User: The target is a bacterial TfoX N-terminal domain-containing protein.

Target sequence: MADFEILFNSITNKLSSENENVEAGKMMSSPGITYKGKVFSFYYNDKMVFRLGREFDIEKTGVSEFELLNPFKNKPPMKDWFVVSGMYQSKWEMLALQALNKMQIKLDASK

Starting minibinder: QELGLSADDEKDVNVVEEALYKQYDDEDSVETDEEAFENALNEVEDYLKARGKDARALARKIYDYYGFFAQ

The predicted pose of the binder on its target:
């Protein structure tokens, strides 16, 4: 049973209800999660994408298979964005919280 | 599909893609994604207008063509 979009929606609802300034949004045409109007995670084709930053060591979380977001064929992969399949759905909420925390630190520090 | 674009048309698409790519690859950016999108369009608008192209229309085509995560 692989109802990954339902899981993504559940994560979105939980994060937005538990954290100020977190709202459902869009990453282009994909459903996403925003902090202060800036997307830190979104859902795409049975996968979740997380804006974790280029120095994030995702393998230390137990995710051994992932990709970097690469939506344009003639451009290099985006090093800040990690694509994690539904195979790791049990990690999705934790990864979303990590991405949220990074976005909170960045945007709240901008004073 | 790329719609059989000429080399010159592909150059214009690449200019818009580069501006959008920079927006989403910019780890230091603090503006909202809507603001960053408009800034990307503004960066390339004069160049594309001189070539008879509309930056916003071309960006919409790119979204539709790739179906950005629609597949």
């Amino acid at each position: 049973m692989a109802d990954f979009e339902i899981l993504f929606n559940s994560i979105t609802n939980k994060l937005s209800s538990e954290n100020e300034n977190v709202e459902a949004g869009k990453m282009m045409s994909s459903p996403g999660i925003t902090y202060k109007g800036k997307v830190f995670s979104f859902y795409y084709n049975d996968k979740m994408v997380f804006r974790l930053g280029r120095e994030f060591d995702i393998e230390k979380t137990g995710v051994s298979e992932f990709e970097l977001l690469n939506p344009f064929k003639n451009k290099p992969p985006m090093k800040d964005w990690f694509v994690v399949s539904g195979m790791y759905q049990s990690k999705w909420e934790m990864l979303a919280l990590q991405a949220l925390n990074k976005m909170q630190i960045k945007l709240d520090a901008s004073k | 599909q790329e719609l059989g674009l000429s080399a010159d048309d592909e150059k214009d698409v690449n200019v818009v893609e580069e501006a959008l790519y920079k927006q989403y690859d910019d780890e230091d950016s603090v503006e909202t994604d809507e603001e960053a999108f408009e800034n990307a369009l503004n960066e390339v608008e004069d160049y594309l207008k001189a070539r008879g192209k509309d930056a916003r229309a071309l960006a919409r085509k790119i979204y539709d063509y790739y179906g950005f995560f629609a597949q």

Expert: Every structure and outcome here reflects a computed prediction of the interface, not a laboratory measurement.

User: What happens with Y24L and E31V on the binder?

Expert: Y24 sits in helix 1 and E31 in the following loop. Neither has assignable contacts, because the starting design has no reliable placement on the target. Predicted affinity is about the same, so the start remains the parent. In the candidate, L24 rests against target F72 and M78, and the V31 backbone hydrogen-bonds to target K38, but these contacts bring no clear advantage.

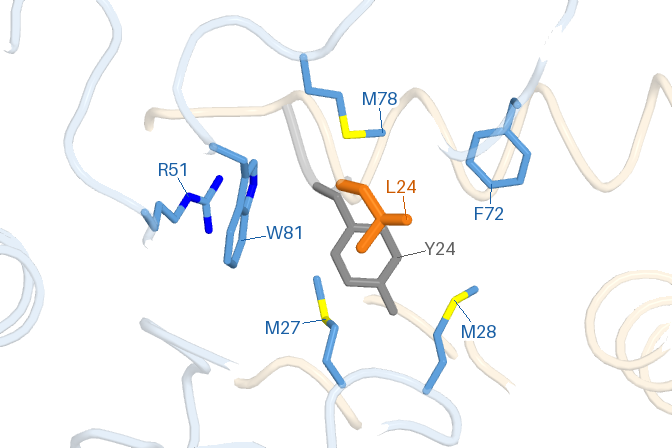
Y24L near target F72 and M78, with the old side chain gray, the new one orange and target residues blue. These views use one predicted model apiece and draw its polar contacts as dashes; the text counts only contacts that most of the models share.

User: And Y21H with D33F?

Expert: These edits fall in helices 1 and 2, again with no dependable contacts beforehand. Predicted affinity is lower, and both are dropped. The candidate cannot be placed with confidence either, so the structure offers no explanation.

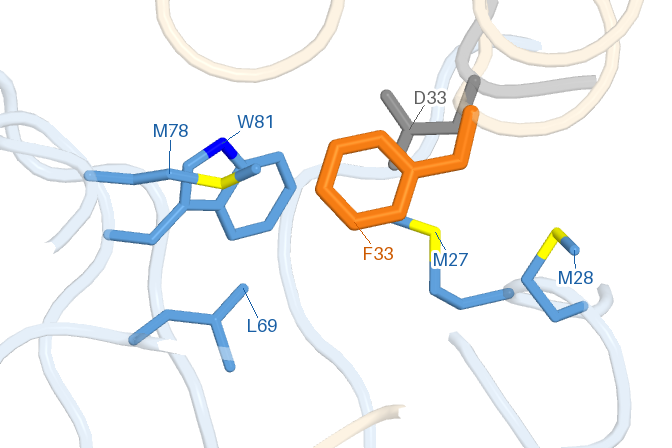
D33F near target M27, M28 and W81, with the old binder laid onto the new pose.

User: What about D25S alone?

Expert: This removes a negative charge from helix 1, where the partners of D25 are undefined. It leaves predicted affinity essentially unchanged and the binding mode unresolved. The parent keeps D25.

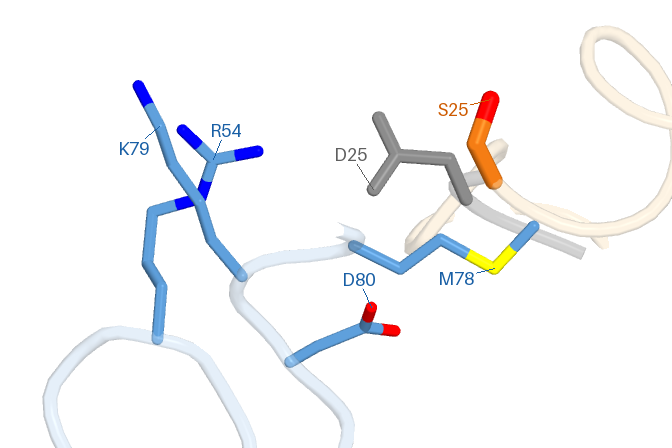
D25S with target R54, M78, K79 and D80.

User: How do G67P and F68K fare?

Expert: Both lie in the binder's tail, the loop after helix 3, which has no established contacts. Predicted affinity is higher, and this candidate becomes the parent. It adopts a defined pose, although P67 only grazes target S29 and K68 hardly reaches target Y44. Replacing flexible glycine with proline may help organize the tail, but neither edit can be credited separately.

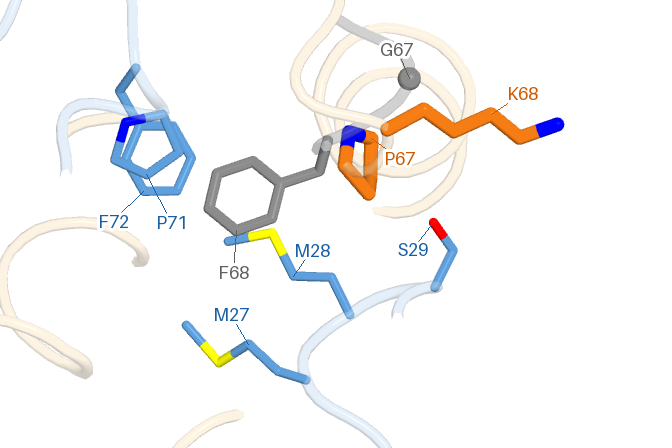
G67P and F68K near target M28, S29 and P71.

User: What do Y21K, E31F and F69I do together?

Expert: In the parent, Y21 lies against target F72, K75, P76 and M78 and hydrogen-bonds to the P76 backbone. The binder's E31 backbone bonds to target K38. Binder F69 nestles among target F42, Y44, L69 and P71, with a backbone hydrogen bond to Y44. The trio gives lower predicted affinity and is discarded. The pose becomes uncertain, perhaps because two well-packed aromatic rings disappear, though any of the edits could contribute.

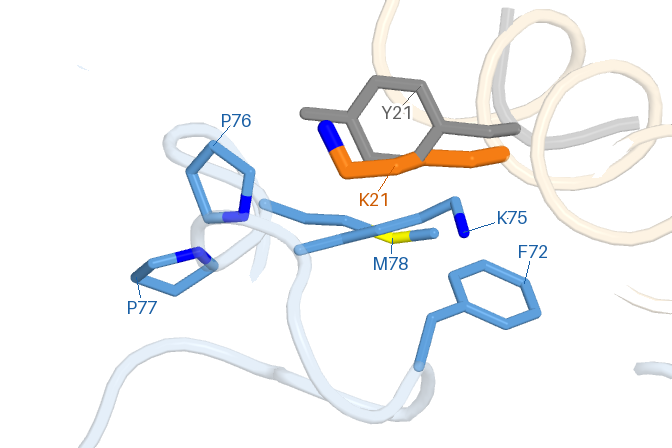
Y21K beside target F72, K75, P76 and M78.

User: What if the only edit is E31R?

Expert: E31 contacts target K38 through its own backbone. With arginine there, predicted affinity is lower, so E31 stays. No reliable pose remains. Arginine could make the same backbone bond, which suggests another cause, possibly a positive charge approaching a lysine-rich part of the target.

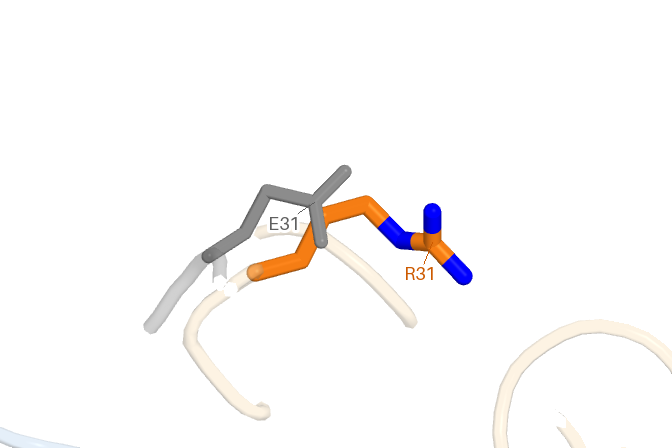
E31R, with no target residue close enough to be drawn.

User: And Y21D?

Expert: This replaces the ring that meets target F72, K75, P76 and M78. Predicted affinity is far lower, and the parent is retained. The candidate has no settled position on the target. Aspartate is short and costly to remove from water, so it probably cannot stand in for tyrosine on this largely nonpolar patch.

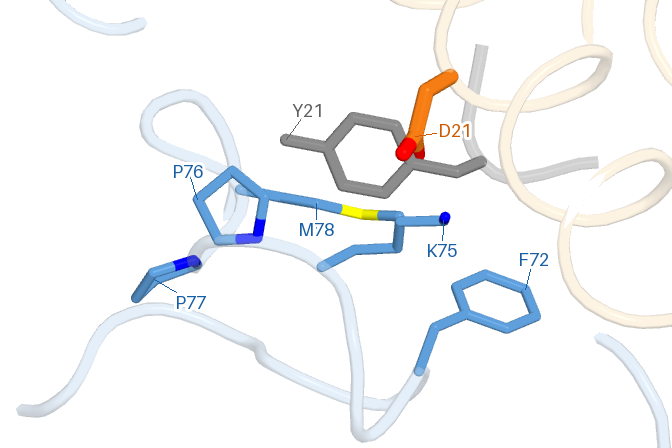
Y21D near target F72, P76 and M78, with the candidate laid onto the parent's pose.

User: What comes of E27P with Y66T?

Expert: Binder loop residue E27 forms salt bridges with target R54 and K102 and a backbone hydrogen bond to K106, while sitting against the target's like-charged D80. In the tail, Y66 just brushes target P71. There is no appreciable change in predicted affinity, so neither edit is kept. P27 touches R54 and preserves the K106 bond without the salt bridges, and T66 meets target M28. Elsewhere, binder D25 gains contact with target M78, while Y21 loses its bond to target P76. Gains and losses may cancel.

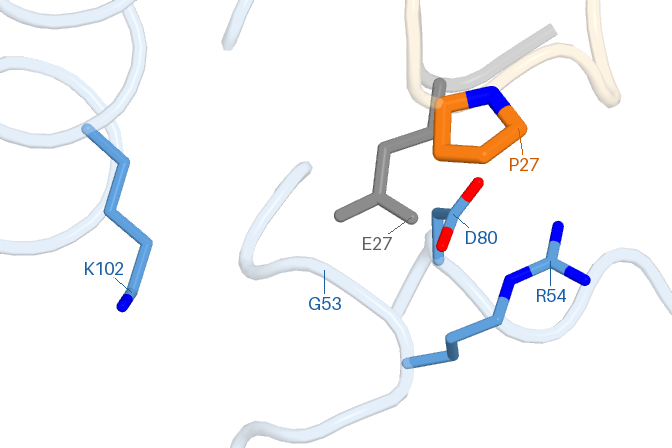
E27P among target G53, R54, D80 and K102.

User: How about K68A, F69M and A70P in the tail?

Expert: Beforehand, K68 skims target Y44, F69 occupies the patch around target F42, Y44 and L69, and A70 has no consistent partner. This candidate has higher predicted affinity and takes over as the parent. The pose shifts: A68 fits against target M27, M28 and F42, M69 against F42, Y44, L69 and V83, and P70 against P71. Binder Y21 also moves onto target M28 and P71, giving up K75 and the P76 bond. A more nonpolar tail plausibly suits this surface, though the edits' individual shares are unknown.

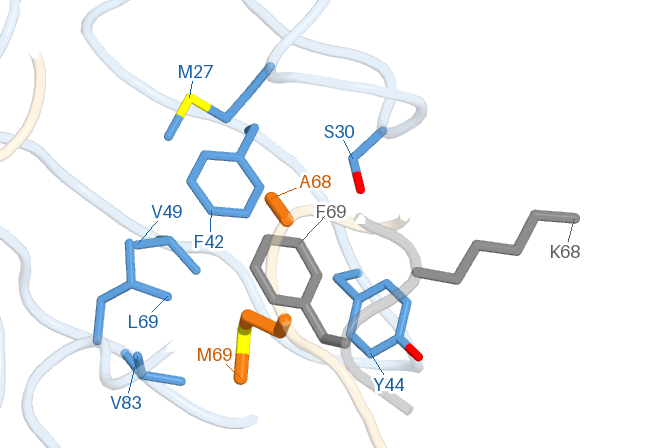
K68A and F69M with target M27, F42, Y44, L69 and V83.

User: What does Y66T do by itself on this parent?

Expert: Y66 now uses its backbone to hydrogen-bond with target S29. Predicted affinity is much higher with threonine, which is carried forward. T66 keeps those bonds and adds packing against target M28. New backbone hydrogen bonds also link binder E27 to target D80, binder S29 to target K38, and binder A68 to target S30. The smaller, branched side chain may let the whole binder seat better. Its earlier neutral showing could reflect the accompanying E27P or the different tail.

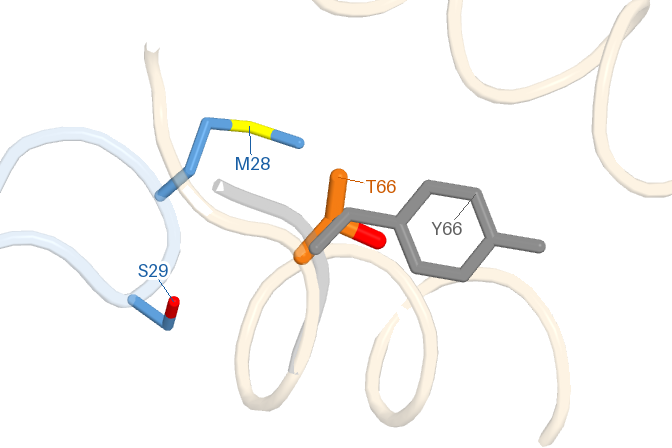
Y66T beside target M28 and S29.

User: What is the effect of D33E?

Expert: D33, in helix 2, lies against target K38 and V39, hydrogen-bonds to the V39 backbone and pairs backbones with target G37. The edit makes predicted affinity far lower and is rejected. E33 retains both bonds but loses the K38 packing, and binder E17 and V30 lose contact with target F72 and K106, respectively. Accommodating the extra methylene probably nudges the binder out of position.

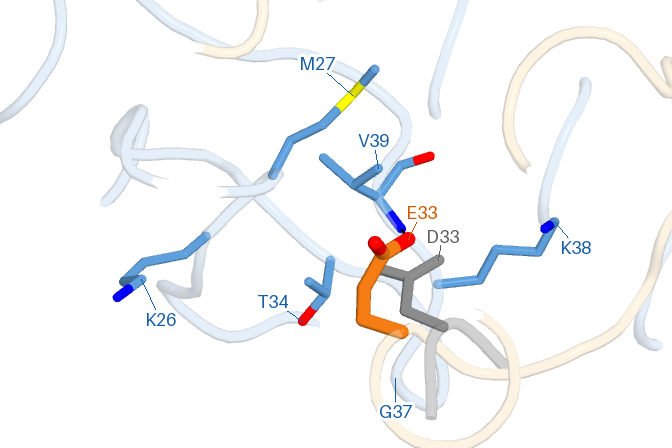
D33E near target G37, K38 and V39.

User: And the combination of Y21F, E27D and Y63Q?

Expert: Y21 contacts target M27, M28, P71 and F72. E27 has a salt bridge to target R54 and backbone bonds to D80 and K106. Y63, in helix 3, leans on target K26 and M28 and pairs backbones with target S29. Predicted affinity comes out much lower, so the parent stands. With no trustworthy pose, the lost hydroxyl, shortened acid and missing ring cannot be weighed separately.

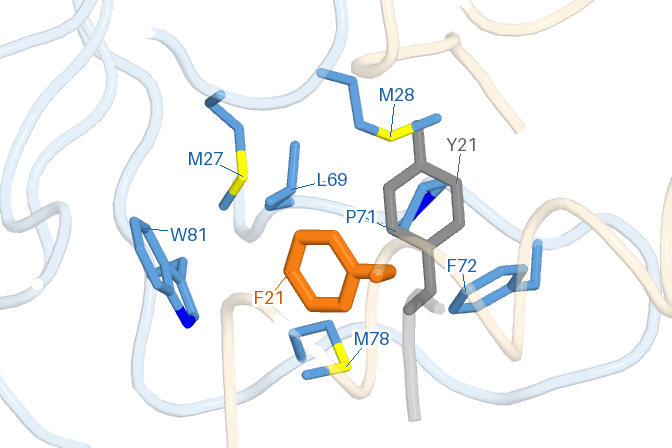
Y21F among target M27, M28, P71 and F72.

User: What about Y63M?

Expert: This exchanges the ring lying across target K26 and M28 for a flexible chain. The result is far lower predicted affinity, and Y63 stays. M63 still reaches M28, but loses K26 and the backbone bond to target S29. The salt bridge from binder D64 to target K26 also disappears. The broad ring likely supports this local arrangement in a way that hydrophobicity alone cannot.

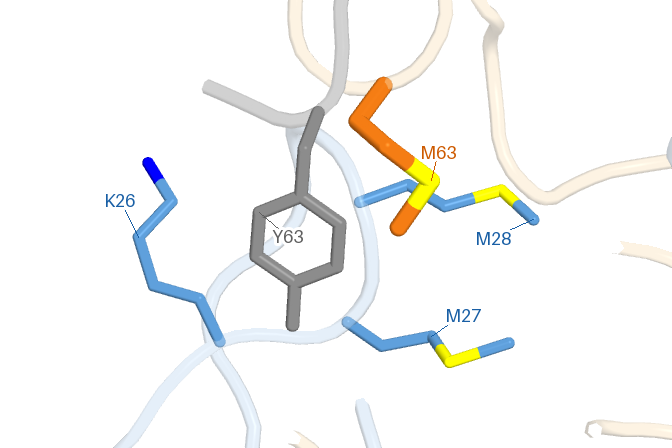
Y63M with target K26, M27 and M28.

User: How does a candidate with S29E and V30I do?

Expert: In the binder's loop, S29 hydrogen-bonds to target K38 through side chain and backbone, and to target K106 through backbone. V30 sits against the target helix at K106, L107 and S110. Predicted affinity is sharply lower, and neither edit survives. E29 finds no steady partner despite the nearby lysines, while I30 lies against target K38, R51, M103 and K106. The larger residues appear to rearrange the loop, though either could be responsible.

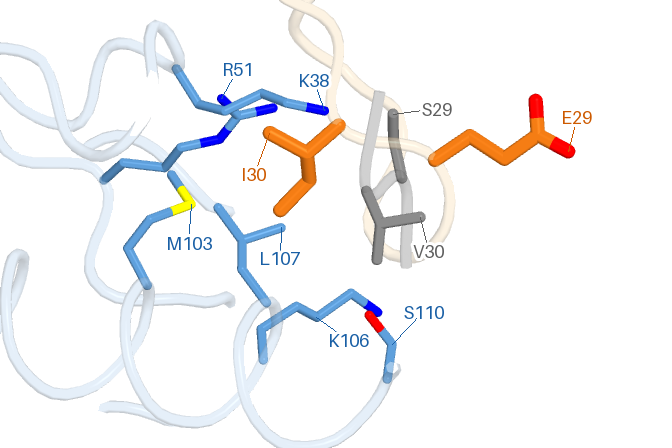
S29E and V30I near target K38, R51, K106 and L107.

User: What happens with N14D, E27P and Y63M?

Expert: N14, in helix 1, has no regular contact, whereas E27 pairs with target R54 and Y63 covers target K26 and M28. Here predicted affinity is far lower, leaving the parent in place. D14 scarcely meets target K75, P27 touches R54 without a salt bridge, and M63 keeps only M28. Since Y63M is damaging alone, it may explain much of the loss.

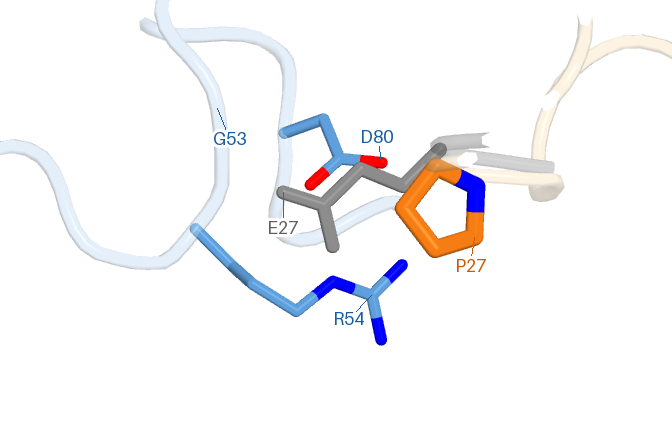
E27P beside target G53, R54 and D80.

User: And D28S?

Expert: Binder loop residue D28 makes only glancing contact with target K106. Predicted affinity is much lower with serine, so D28 is kept. S28 touches K106 just as lightly, which does not explain the drop. Nearby, however, binder E27 loses its bond to target D80, and binder S29 loses its side-chain bond to target K38. Aspartate may help shape the loop or complement the surrounding positive charge.

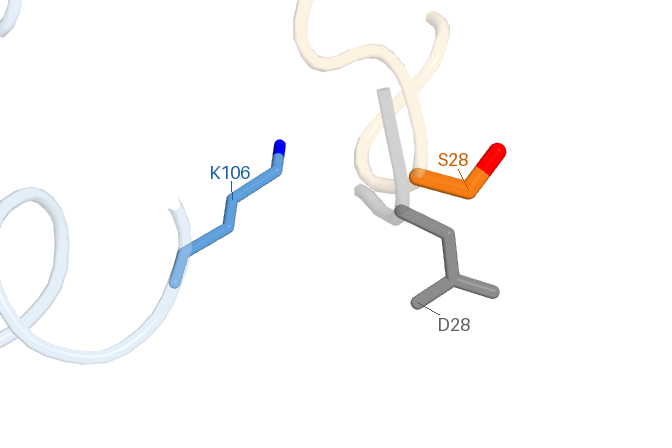
D28S next to target K106.

User: What do D25E and P70A give?

Expert: D25 rests on target M78, close to the like-charged D80, and P70 rests on target P71. This pair yields far lower predicted affinity and is not adopted. E25 still meets M78, but A70 hardly reaches P71, and binder S29 loses its bonds to target K38. A looser tail, a displaced loop or both could account for it.

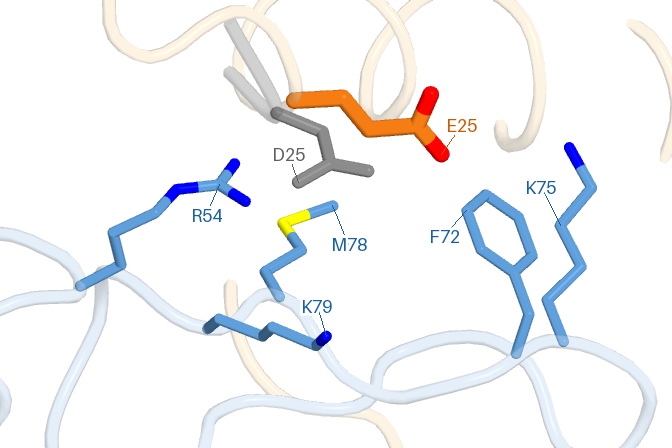
D25E near target R54, M78 and K79.

User: Which design is best overall, and what does this target want from a binder?

Expert: The best is the parent carrying Y66T, G67P, F68A, F69M and A70P, with a confidently modelled interface and far higher predicted affinity than the start.

Its sequence: QELGLSADDEKDVNVVEEALYKQYDDEDSVETDEEAFENALNEVEDYLKARGKDARALARKIYDYTPAMPQ

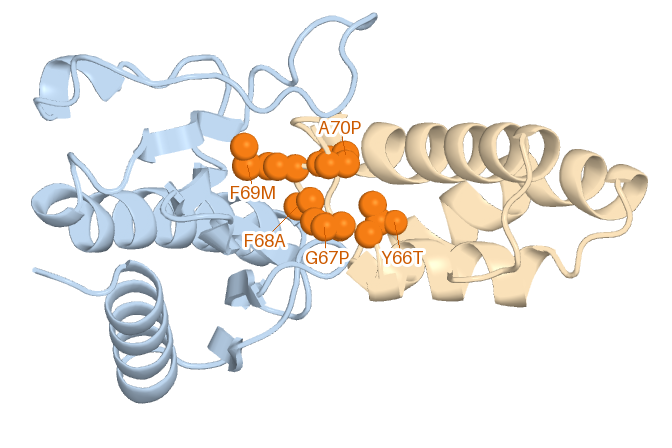
The final complex, with the target pale blue, the binder pale orange and side chains that differ from the start as orange spheres.

The predictions favor a compact, mostly nonpolar tail. Threonine at binder position 66, against target M28 and S29, has the clearest individual support. P67, A68, M69 and P70 arrive in grouped edits and together cover target M27, F42, Y44, L69, P71 and V83.

They also favor tyrosines at binder positions 21 and 63, the first on target M27, M28, P71 and F72, the second on target K26 and M28. Acidic binder residues E18, E27 and D64 pair with target K75, R54 and K26, respectively. In and just after the binder's first loop, short side chains are preferred: D28, S29 bonding to target K38, V30 against the target helix, and D33 along the target backbone at G37 and V39.

The edits to avoid, by these predictions, are those that put a charge at binder position 21, remove the ring at 63, reverse the charge at 31, lengthen D33 or enlarge S29 and V30 together. Even D28, with little direct contact, is worth preserving, since small changes in this region can disturb modelled hydrogen bonds elsewhere.